Nanobody mutations at the surface of the methyltransferase UbiE

The binder covers a patch of strands, flanked by helices and loops, on an archaeal ubiquinone/menaquinone biosynthesis C-methyltransferase, UbiE. This surface offers hydrophobic side chains, charged groups and backbone available for hydrogen bonding. The binder is a nanobody of 125 residues.

Target sequence: MGEYIKKGLDKKRYDKAAARYDIFESPMELVFFSKWRKRLFGRIKGEYILDVGIGTGKNIPHYGKGRFIGVDISIKMLEKAKKRAEKLEKKVELIQCDAEALPFKSKVFDAVVSTYVFCSVENPVRGIRELYRILKPGDRVYFLEHMRCESETGGVILDALNPLVRVFGPEINRRTVKNIEEGGFRVVKENWLLTSVFRFIIAEKQKFSGNFTV

Starting nanobody: EVQLVESGGGLVQPGGSLRLSCAASGFTFDKSVMSWVRQAPGKGLEWVATIGLVGLTEYYVDSVKGRFTISRDNAKKSLYLQMNSLRAEDTAVYYCARNKSSIGSLESPGEFDHRGQGTLVTVSS

Here is the predicted structure of the unmutated complex.
Amino acid sequence: MGEYIKKGLDKKRYDKAAARYDIFESPMELVFFSKWRKRLFGRIKGEYILDVGIGTGKNIPHYGKGRFIGVDISIKMLEKAKKRAEKLEKKVELIQCDAEALPFKSKVFDAVVSTYVFCSVENPVRGIRELYRILKPGDRVYFLEHMRCESETGGVILDALNPLVRVFGPEINRRTVKNIEEGGFRVVKENWLLTSVFRFIIAEKQKFSGNFTV
Amino acid sequence: EVQLVESGGGLVQPGGSLRLSCAASGFTFDKSVMSWVRQAPGKGLEWVATIGLVGLTEYYVDSVKGRFTISRDNAKKSLYLQMNSLRAEDTAVYYCARNKSSIGSLESPGEFDHRGQGTLVTVSS
Repeated sequence: MGEYIKKGLDKKRYDKAAARYDIFESPMELVFFSKWRKRLFGRIKGEYILDVGIGTGKNIPHYGKGRFIGVDISIKMLEKAKKRAEKLEKKVELIQCDAEALPFKSKVFDAVVSTYVFCSVENPVRGIRELYRILKPGDRVYFLEHMRCESETGGVILDALNPLVRVFGPEINRRTVKNIEEGGFRVVKENWLLTSVFRFIIAEKQKFSGNFTV
Repeated sequence: EVQLVESGGGLVQPGGSLRLSCAASGFTFDKSVMSWVRQAPGKGLEWVATIGLVGLTEYYVDSVKGRFTISRDNAKKSLYLQMNSLRAEDTAVYYCARNKSSIGSLESPGEFDHRGQGTLVTVSS
């Protein structure tokens, strides 16, 4: 019962944000995130790549070889991502779904990119456990995360100018890493961007070793 | 011209199995989300199952989960529905359908822009 209510709130919140989010991010994309996305996608190899929280498709220009699947709970964001993919002549399969219940078999993906906004969900570890389930052993998930959360009062806060982010940033980061590790991953790299406003986190699903051959 | 041709229907006893096939032509099959829908006698269309572009995602109506399996072969431009443990309430004309949207959905399949003429499945003693 409560799970359906939480899903509805998350979907409604993302749907309302779709148009505003694109406008707000464009200046920062020009200056900063396009380079980081390019570096991130330059590290990705394999046949099946999942882009979780694809949003309006800001990652699509950087897609390389392989088959990309993009997921988001917001149909309005996915419609914008579809338009971007068509305009750029990039192939991606788009799926509306809840990250806490991904519609994929276990151990299917060679890489996962997640721009999932953890501060917007009540139980982020459930979503992270789904990423763990669908990723092949020995492969990696790449988190690109904003420290900023959009307020329910309708404001969009510029996190780089908000001194409260600098006070609470270390705690929010510690919780994010803890959640990733509780989901089963080993964090192998953390990069802090714009004085802790944004971060890249690379985490790995370890292989079984020694006890079983398969 | 878009064409969808279903086959494999027939008469089967409860608990039996059937495999439906759909041959597709006239469009880019591997860029289309595909579904099975059915219509029982005197009733409206009911969505049964949907499969994504490369077969990595499958969605089912609750009444067929665990009994039906949707699959596709993009090289043969074919869609399939394996129906096991059939029940009398599965009696219907089954249609192969192309989804209007190429975006998959966790809720329901949305609208279809084409369907075939259907194949009859009768589950009766």

Residues are numbered sequentially along each chain, without an antibody numbering scheme. At the start, the binder's CDR2 loop lies against the target's Tyr48, Glu93, Ile95 and nearby loop residues. Its CDR3 loop pairs with the target's backbone at Leu94 and Gln96 and reaches the helix bearing Ile75 and Lys82. All structures and outcomes here are computed predictions, and none has been tested experimentally.

Trial 1. Problem: The starting design is the running best. What happens on mutating its CDR3 residue Ser102 to His? Solution: Predicted binding is weaker. Serine only grazes the target's Lys82 and Leu94, yet with histidine the model cannot place the binder reliably. The ring may be too bulky for this spot, and serine stays.

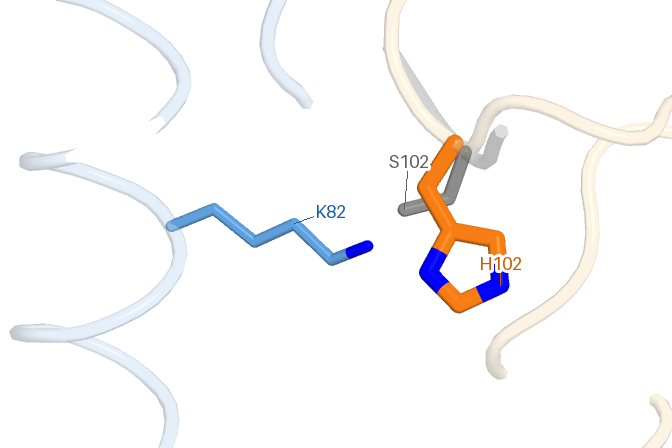
Ser102 to His beside the target's Lys82, with the old side chain in gray, the new one in orange and the target residue in blue. Each close-up shows one of several predicted models, with close polar atoms joined by dashes; only those that persist from model to model count as bonds in the text.

Trial 2. Problem: How does the binder fare with Ile103 to Leu, also in CDR3? Solution: It is less likely to bind, by the model. Isoleucine nestles against the target's Leu94 and the helix residues Ile75, Leu78, Glu79 and Lys82, whereas leucine yields no dependable complex. Both are hydrophobic and equal in size, so the position of the branch probably matters.

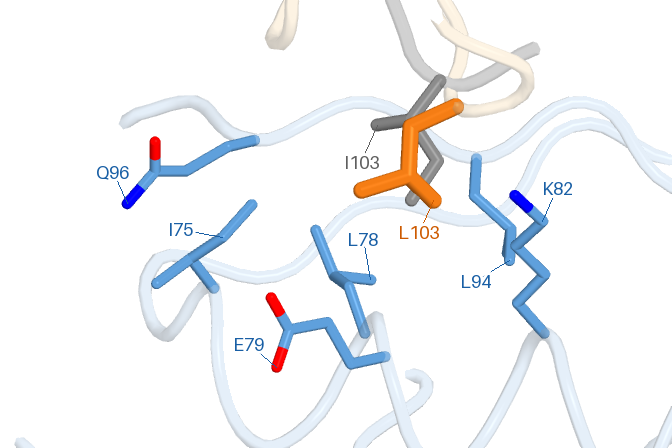
Ile103 to Leu among the target's Ile75, Leu78, Glu79, Lys82 and Leu94.

Trial 3. Problem: What is the effect of Ile103 to Val in the binder? Solution: The mutation is predicted to diminish binding. The fit against the target's helix gives way to an uncertain placement. Valine branches like isoleucine but is a carbon shorter, suggesting that this site needs reach as well as shape. Isoleucine stays.

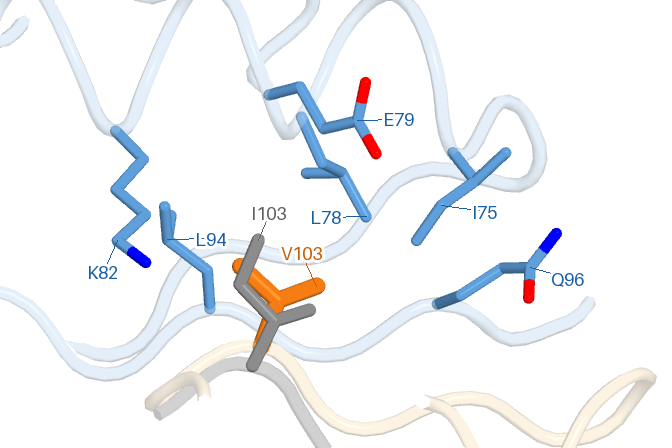
Ile103 to Val, with the target's Ile75, Leu78, Glu79, Lys82 and Leu94.

Trial 4. Problem: What follows from Gly104 to Pro in the binder's CDR3? Solution: This is predicted to be neutral, so glycine remains. Glycine makes backbone hydrogen bonds with the target's Leu94 and Gln96. Proline, which has no amide hydrogen, keeps the bond to Gln96 alone but rests against Ile95, while the binder's Ile103 loses touch with the target's Lys82. The new packing may offset the losses.

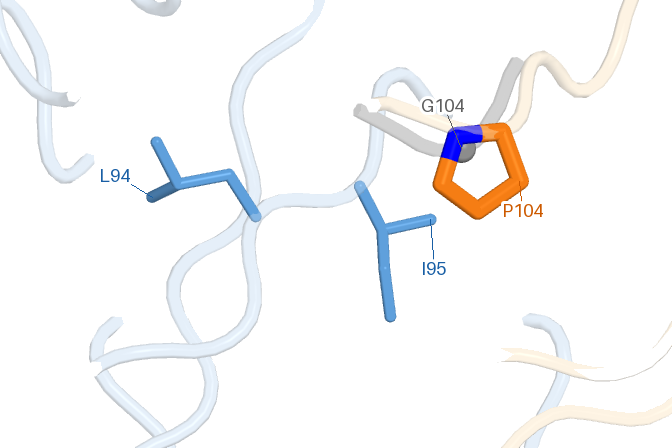
Gly104 to Pro next to the target's Leu94 and Ile95.

Trial 5. Problem: Does Leu106 to Gln, further along CDR3, alter the prediction? Solution: Predicted binding is about the same. Both side chains lie against the target's Cys97. Glutamine adds hydrogen bonds to the target's backbone at Gln96, Asp98 and Ala101, and the binder's Val54 meets the target's Arg67. The added bonds may only repay the cost of taking polar groups out of water. Leucine is retained.

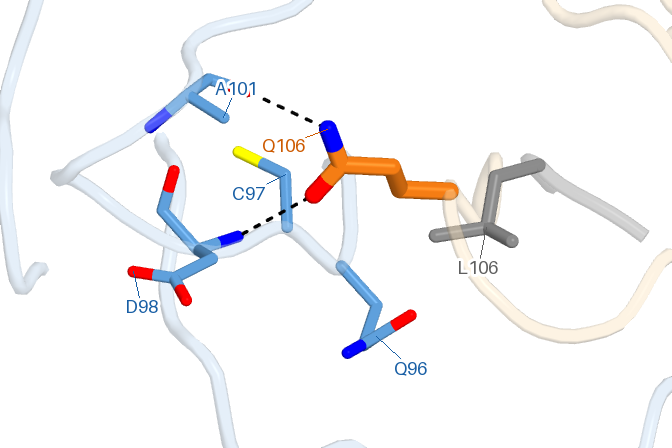
Leu106 to Gln near the target's Gln96, Cys97, Asp98 and Ala101.

Trial 6. Problem: In the binder's CDR2, what does Leu56 to Thr do? Solution: It is predicted to be deleterious and is set aside. Leucine covers the target's Tyr48 and Val108, while the threonine variant has no trustworthy docked position. A hydroxyl group is probably a poor match for this hydrophobic patch.

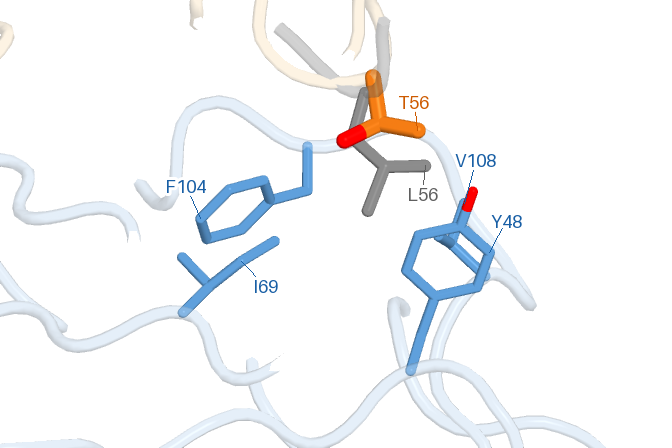
Leu56 to Thr facing the target's Tyr48, Ile69, Phe104 and Val108.

Trial 7. Problem: How does the binder respond to Leu106 to Lys? Solution: It is about as likely to bind, by the model, and leucine stays. Lysine gives up the packing against the target's Cys97 and merely brushes Gln96 and Ala101. Elsewhere, the binder's Thr57 gains a hydrogen bond to the target's Glu93. The side chain at 106 seems to contribute little.

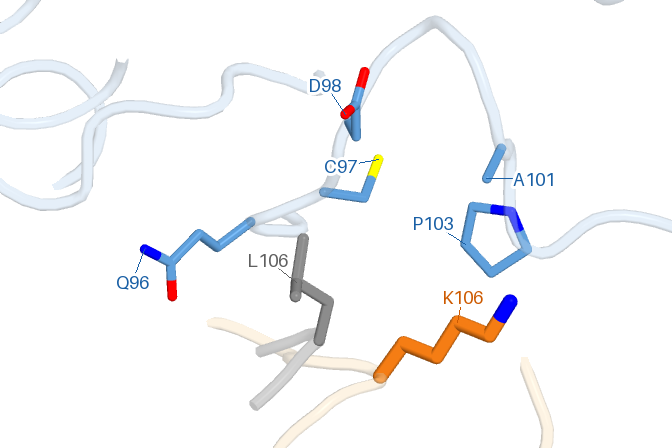
Leu106 to Lys, with the target's Gln96, Cys97, Ala101 and Pro103.

Trial 8. Problem: What comes of Leu56 to Val in the binder? Solution: The mutation is predicted to be neutral and is not carried forward. Valine holds on to the target's Tyr48 but not Val108, and the binder's Thr57 again bonds to the target's Glu93. Valine has nearly the shape of threonine, which points to polarity as the trouble in trial 6.

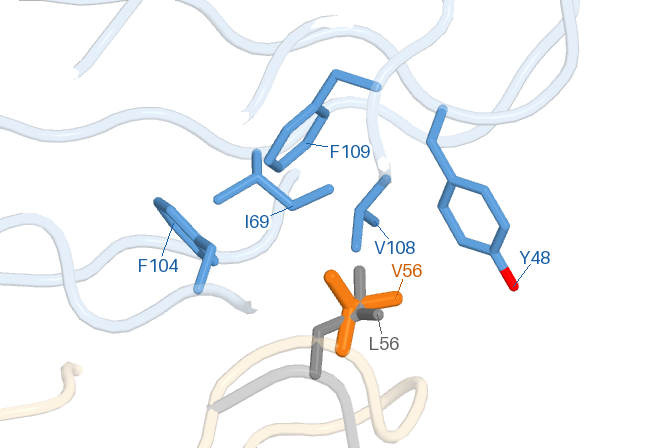
Leu56 to Val beside the target's Tyr48, Ile69, Val108 and Phe109.

Trial 9. Problem: What is the result of Ser102 to Met in CDR3? Solution: The binder is less likely to bind, by the model. Serine's light touch on the target's Lys82 and Leu94 is replaced by a complex too uncertain to interpret. Flexible methionine fares like histidine, so a small residue may suit this position, and serine is kept.

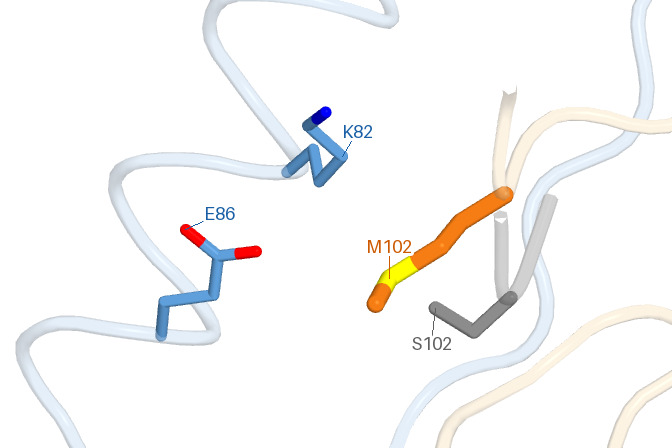
Ser102 to Met near the target's Lys82 and Glu86.

Trial 10. Problem: What does Leu53 to Trp do in the binder's CDR2? Solution: Predicted binding is far stronger, and this variant becomes the running best. Tryptophan preserves leucine's packing and backbone hydrogen bond with the target's Glu93 and extends onto Val92. The binder's Asp30 also gains a salt bridge to the target's Lys91, and its Val54 meets the target's Arg67 and Ile69. The broad indole ring plausibly covers more surface and helps seat its neighbors.

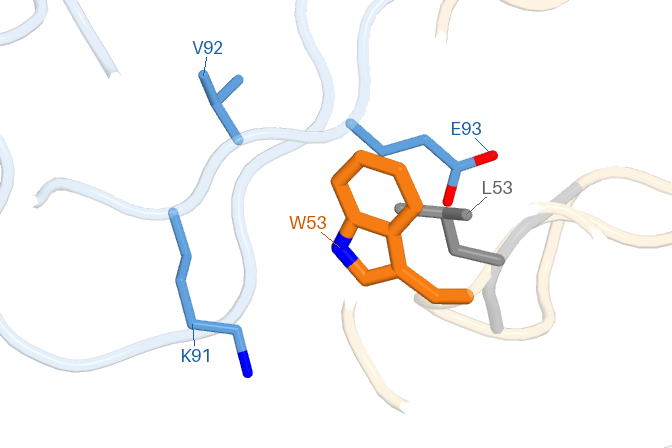
Leu53 to Trp alongside the target's Lys91, Val92 and Glu93.

Trial 11. Problem: With Trp53 in place, what is the effect of Tyr59 to Asp in CDR2? Solution: Predicted binding is essentially unchanged, and tyrosine stays. Tyrosine skims the target's Ile95 and Pro103, whereas aspartate forms a salt bridge with Lys7 as the binder shifts. The binder's Val37 and Leu45 now touch the target's Ile5, and its Trp47 touches Lys7, but its Val54 leaves the target's Glu93. Additional contacts need not improve a prediction.

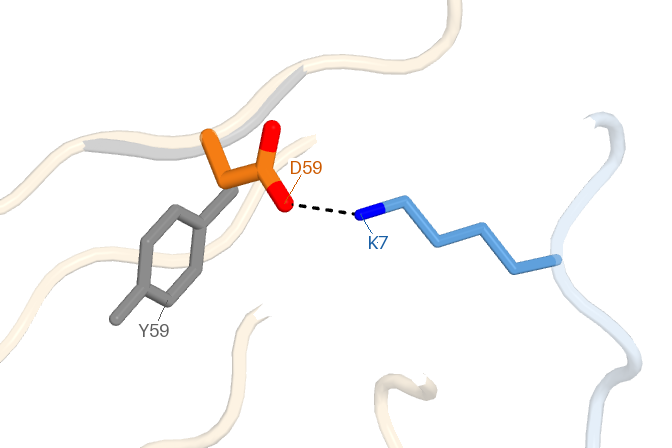
Tyr59 to Asp near the target's Lys7, with the old binder laid onto the new pose.

Trial 12. Problem: How does the running best fare with Leu56 to Ile? Solution: The exchange is predicted to be neutral, so leucine remains. In this design leucine contacts the target's Tyr48, Ile69, Val108 and Phe109, and isoleucine keeps all but Val108. The patch appears to accept aliphatic side chains of different shapes.

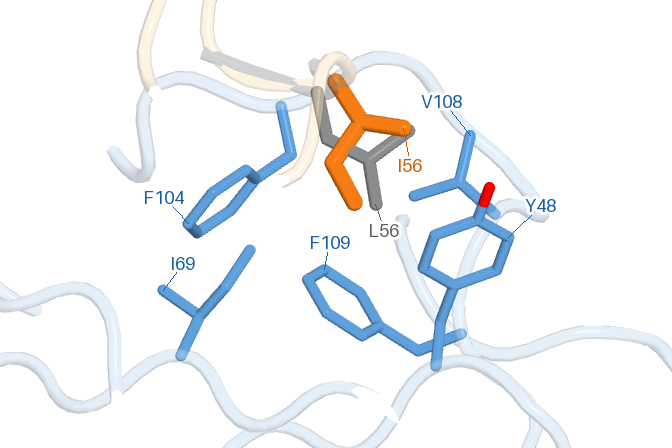
Leu56 to Ile among the target's Tyr48, Ile69, Val108 and Phe109.

Trial 13. Problem: What does Leu56 to Thr do now that the binder carries Trp53? Solution: Predicted binding is far weaker. Threonine reaches the target's Tyr48 and Val108 but loses Ile69 and Phe109. The binder shifts, and its Asp30, Ile103 and Leu106 part from the target's Lys91, Lys82 and Pro103, respectively. A polar group here seems to unsettle the wider interface, and leucine stays.

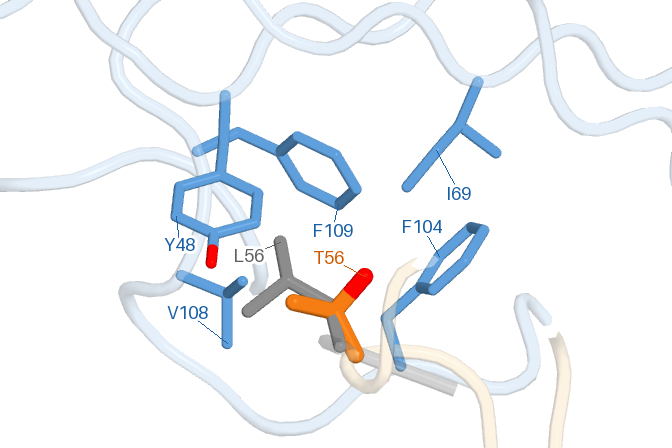
Leu56 to Thr, with the target's Tyr48, Ile69, Val108 and Phe109.

Trial 14. Problem: What follows from Thr57 to Val, at the next position in CDR2? Solution: It is predicted to boost binding and joins Trp53 in the running best. Threonine lies against the target's Ile95 and Pro103, and valine adds Phe104. The binder's Trp53 also gains contact with the target's Lys91, while its Val54 stops packing against Glu93. Replacing a hydroxyl with a methyl probably suits these nonpolar surroundings.

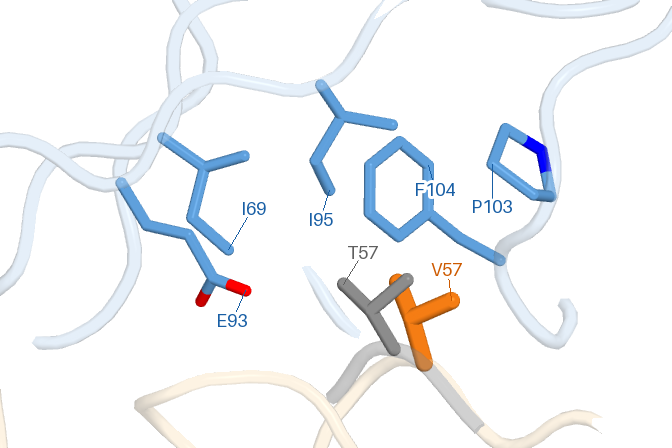
Thr57 to Val facing the target's Ile95, Pro103 and Phe104.

Trial 15. Problem: How does this binder respond to Leu56 to Gln? Solution: The mutation is predicted to be strongly deleterious and is dropped. Leucine's contacts with the target's Tyr48, Ile69 and Phe109 become contacts with Tyr48 and Val108, and the binder's Glu107 loses its salt bridge to the target's Lys11. Glutamine is longer than threonine, so their shared polarity is the likelier cause than length.

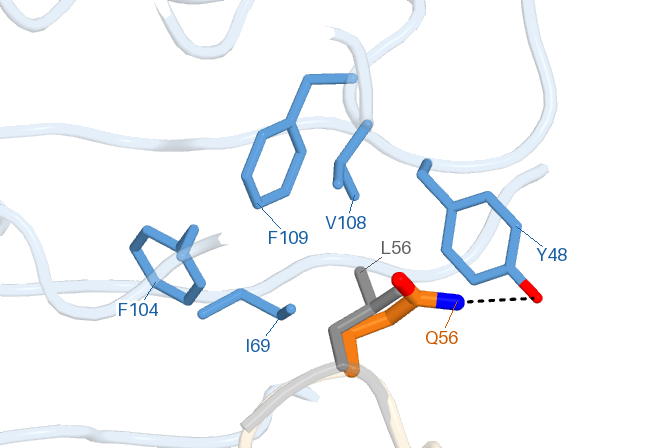
Leu56 to Gln beside the target's Tyr48, Ile69, Val108 and Phe109.

Trial 16. Problem: What comes of Leu106 to Pro in CDR3? Solution: Predicted binding holds about level, and the running best is unchanged. Proline retains the contact with the target's Cys97 but not Pro103, and the salt bridge from the binder's Glu107 to the target's Lys11 disappears. Loss of that bridge alone is therefore unlikely to explain trial 15.

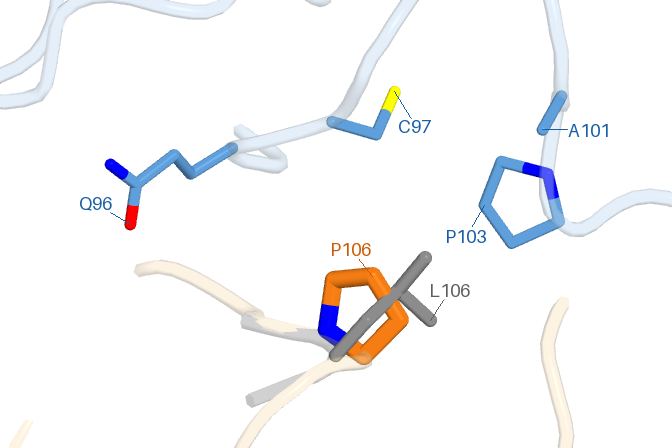
Leu106 to Pro near the target's Gln96, Cys97, Ala101 and Pro103.

Trial 17. Problem: Does Val54 to Phe in the binder's CDR2 alter the prediction? Solution: It is predicted to be beneficial and is carried into the running best. Valine offers only a backbone hydrogen bond to the target's Glu93, whereas phenylalanine lies against Tyr48, Arg67, Ile69, Lys91 and Glu93. The ring probably fills space that valine cannot span, using the hydrocarbon stems of charged residues as packing surface.

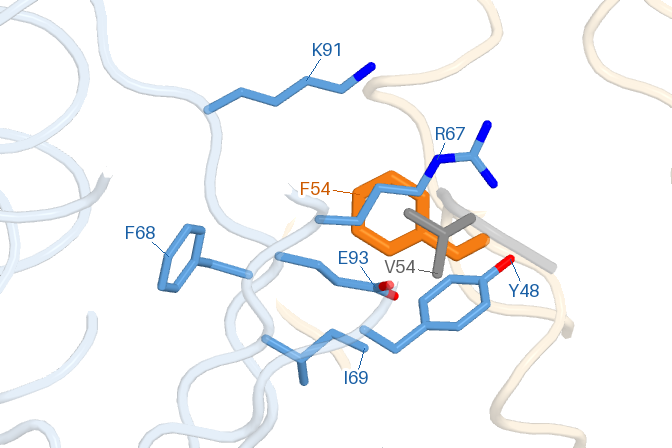
Val54 to Phe among the target's Tyr48, Arg67, Ile69, Lys91 and Glu93.

Trial 18. Problem: What is the result of Gly104 to Leu in CDR3? Solution: The binder is about equally likely to bind, by the model, and glycine stays. Leucine preserves the backbone bonds with the target's Leu94 and Gln96 and adds contact with Ile95, while the binder's Ser105 settles against Gln96. However, the binder's Leu56 and Val57 lose the target's Ile69 and Ile95, respectively, so gains and losses may cancel.

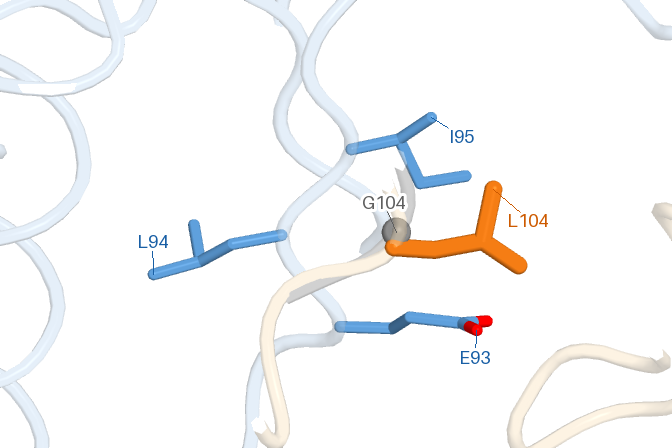
Gly104 to Leu next to the target's Glu93, Leu94 and Ile95.

The best design overall combines Leu53 to Trp, Val54 to Phe and Thr57 to Val. Its predicted binding is far stronger than that of the starting nanobody, and its interface is modelled with confidence.

Final nanobody: EVQLVESGGGLVQPGGSLRLSCAASGFTFDKSVMSWVRQAPGKGLEWVATIGWFGLVEYYVDSVKGRFTISRDNAKKSLYLQMNSLRAEDTAVYYCARNKSSIGSLESPGEFDHRGQGTLVTVSS

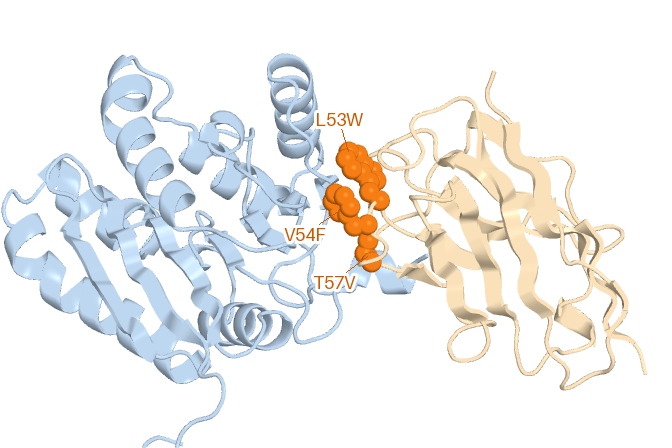
The whole final complex, with the target in pale blue, the binder in pale orange and the side chains that differ from the start as orange spheres.

Against this target, the predictions favor a hydrophobic CDR2. Aromatic residues suit binder positions 53 and 54, with tryptophan over the target's Lys91, Val92 and Glu93 and phenylalanine reaching Tyr48, Arg67 and Ile69. Binder position 56 calls for an aliphatic side chain, whether leucine, isoleucine or valine. At 57, valine is preferred to threonine against the target's Ile95, Pro103 and Phe104.

In CDR3, the predictions favor a small serine at 102 and isoleucine at 103, fitted against the target's helix. Binder position 104 pairs with the target's strand through its backbone and tolerates glycine, proline or leucine, while 106 accepts varied chemistry. The mutations to avoid are polar residues at 56, larger residues at 102 and even close relatives of isoleucine at 103. Extra hydrogen bonds at 106 and a salt bridge at 59 bring no predicted gain, whereas each favored mutation adds nonpolar packing from CDR2.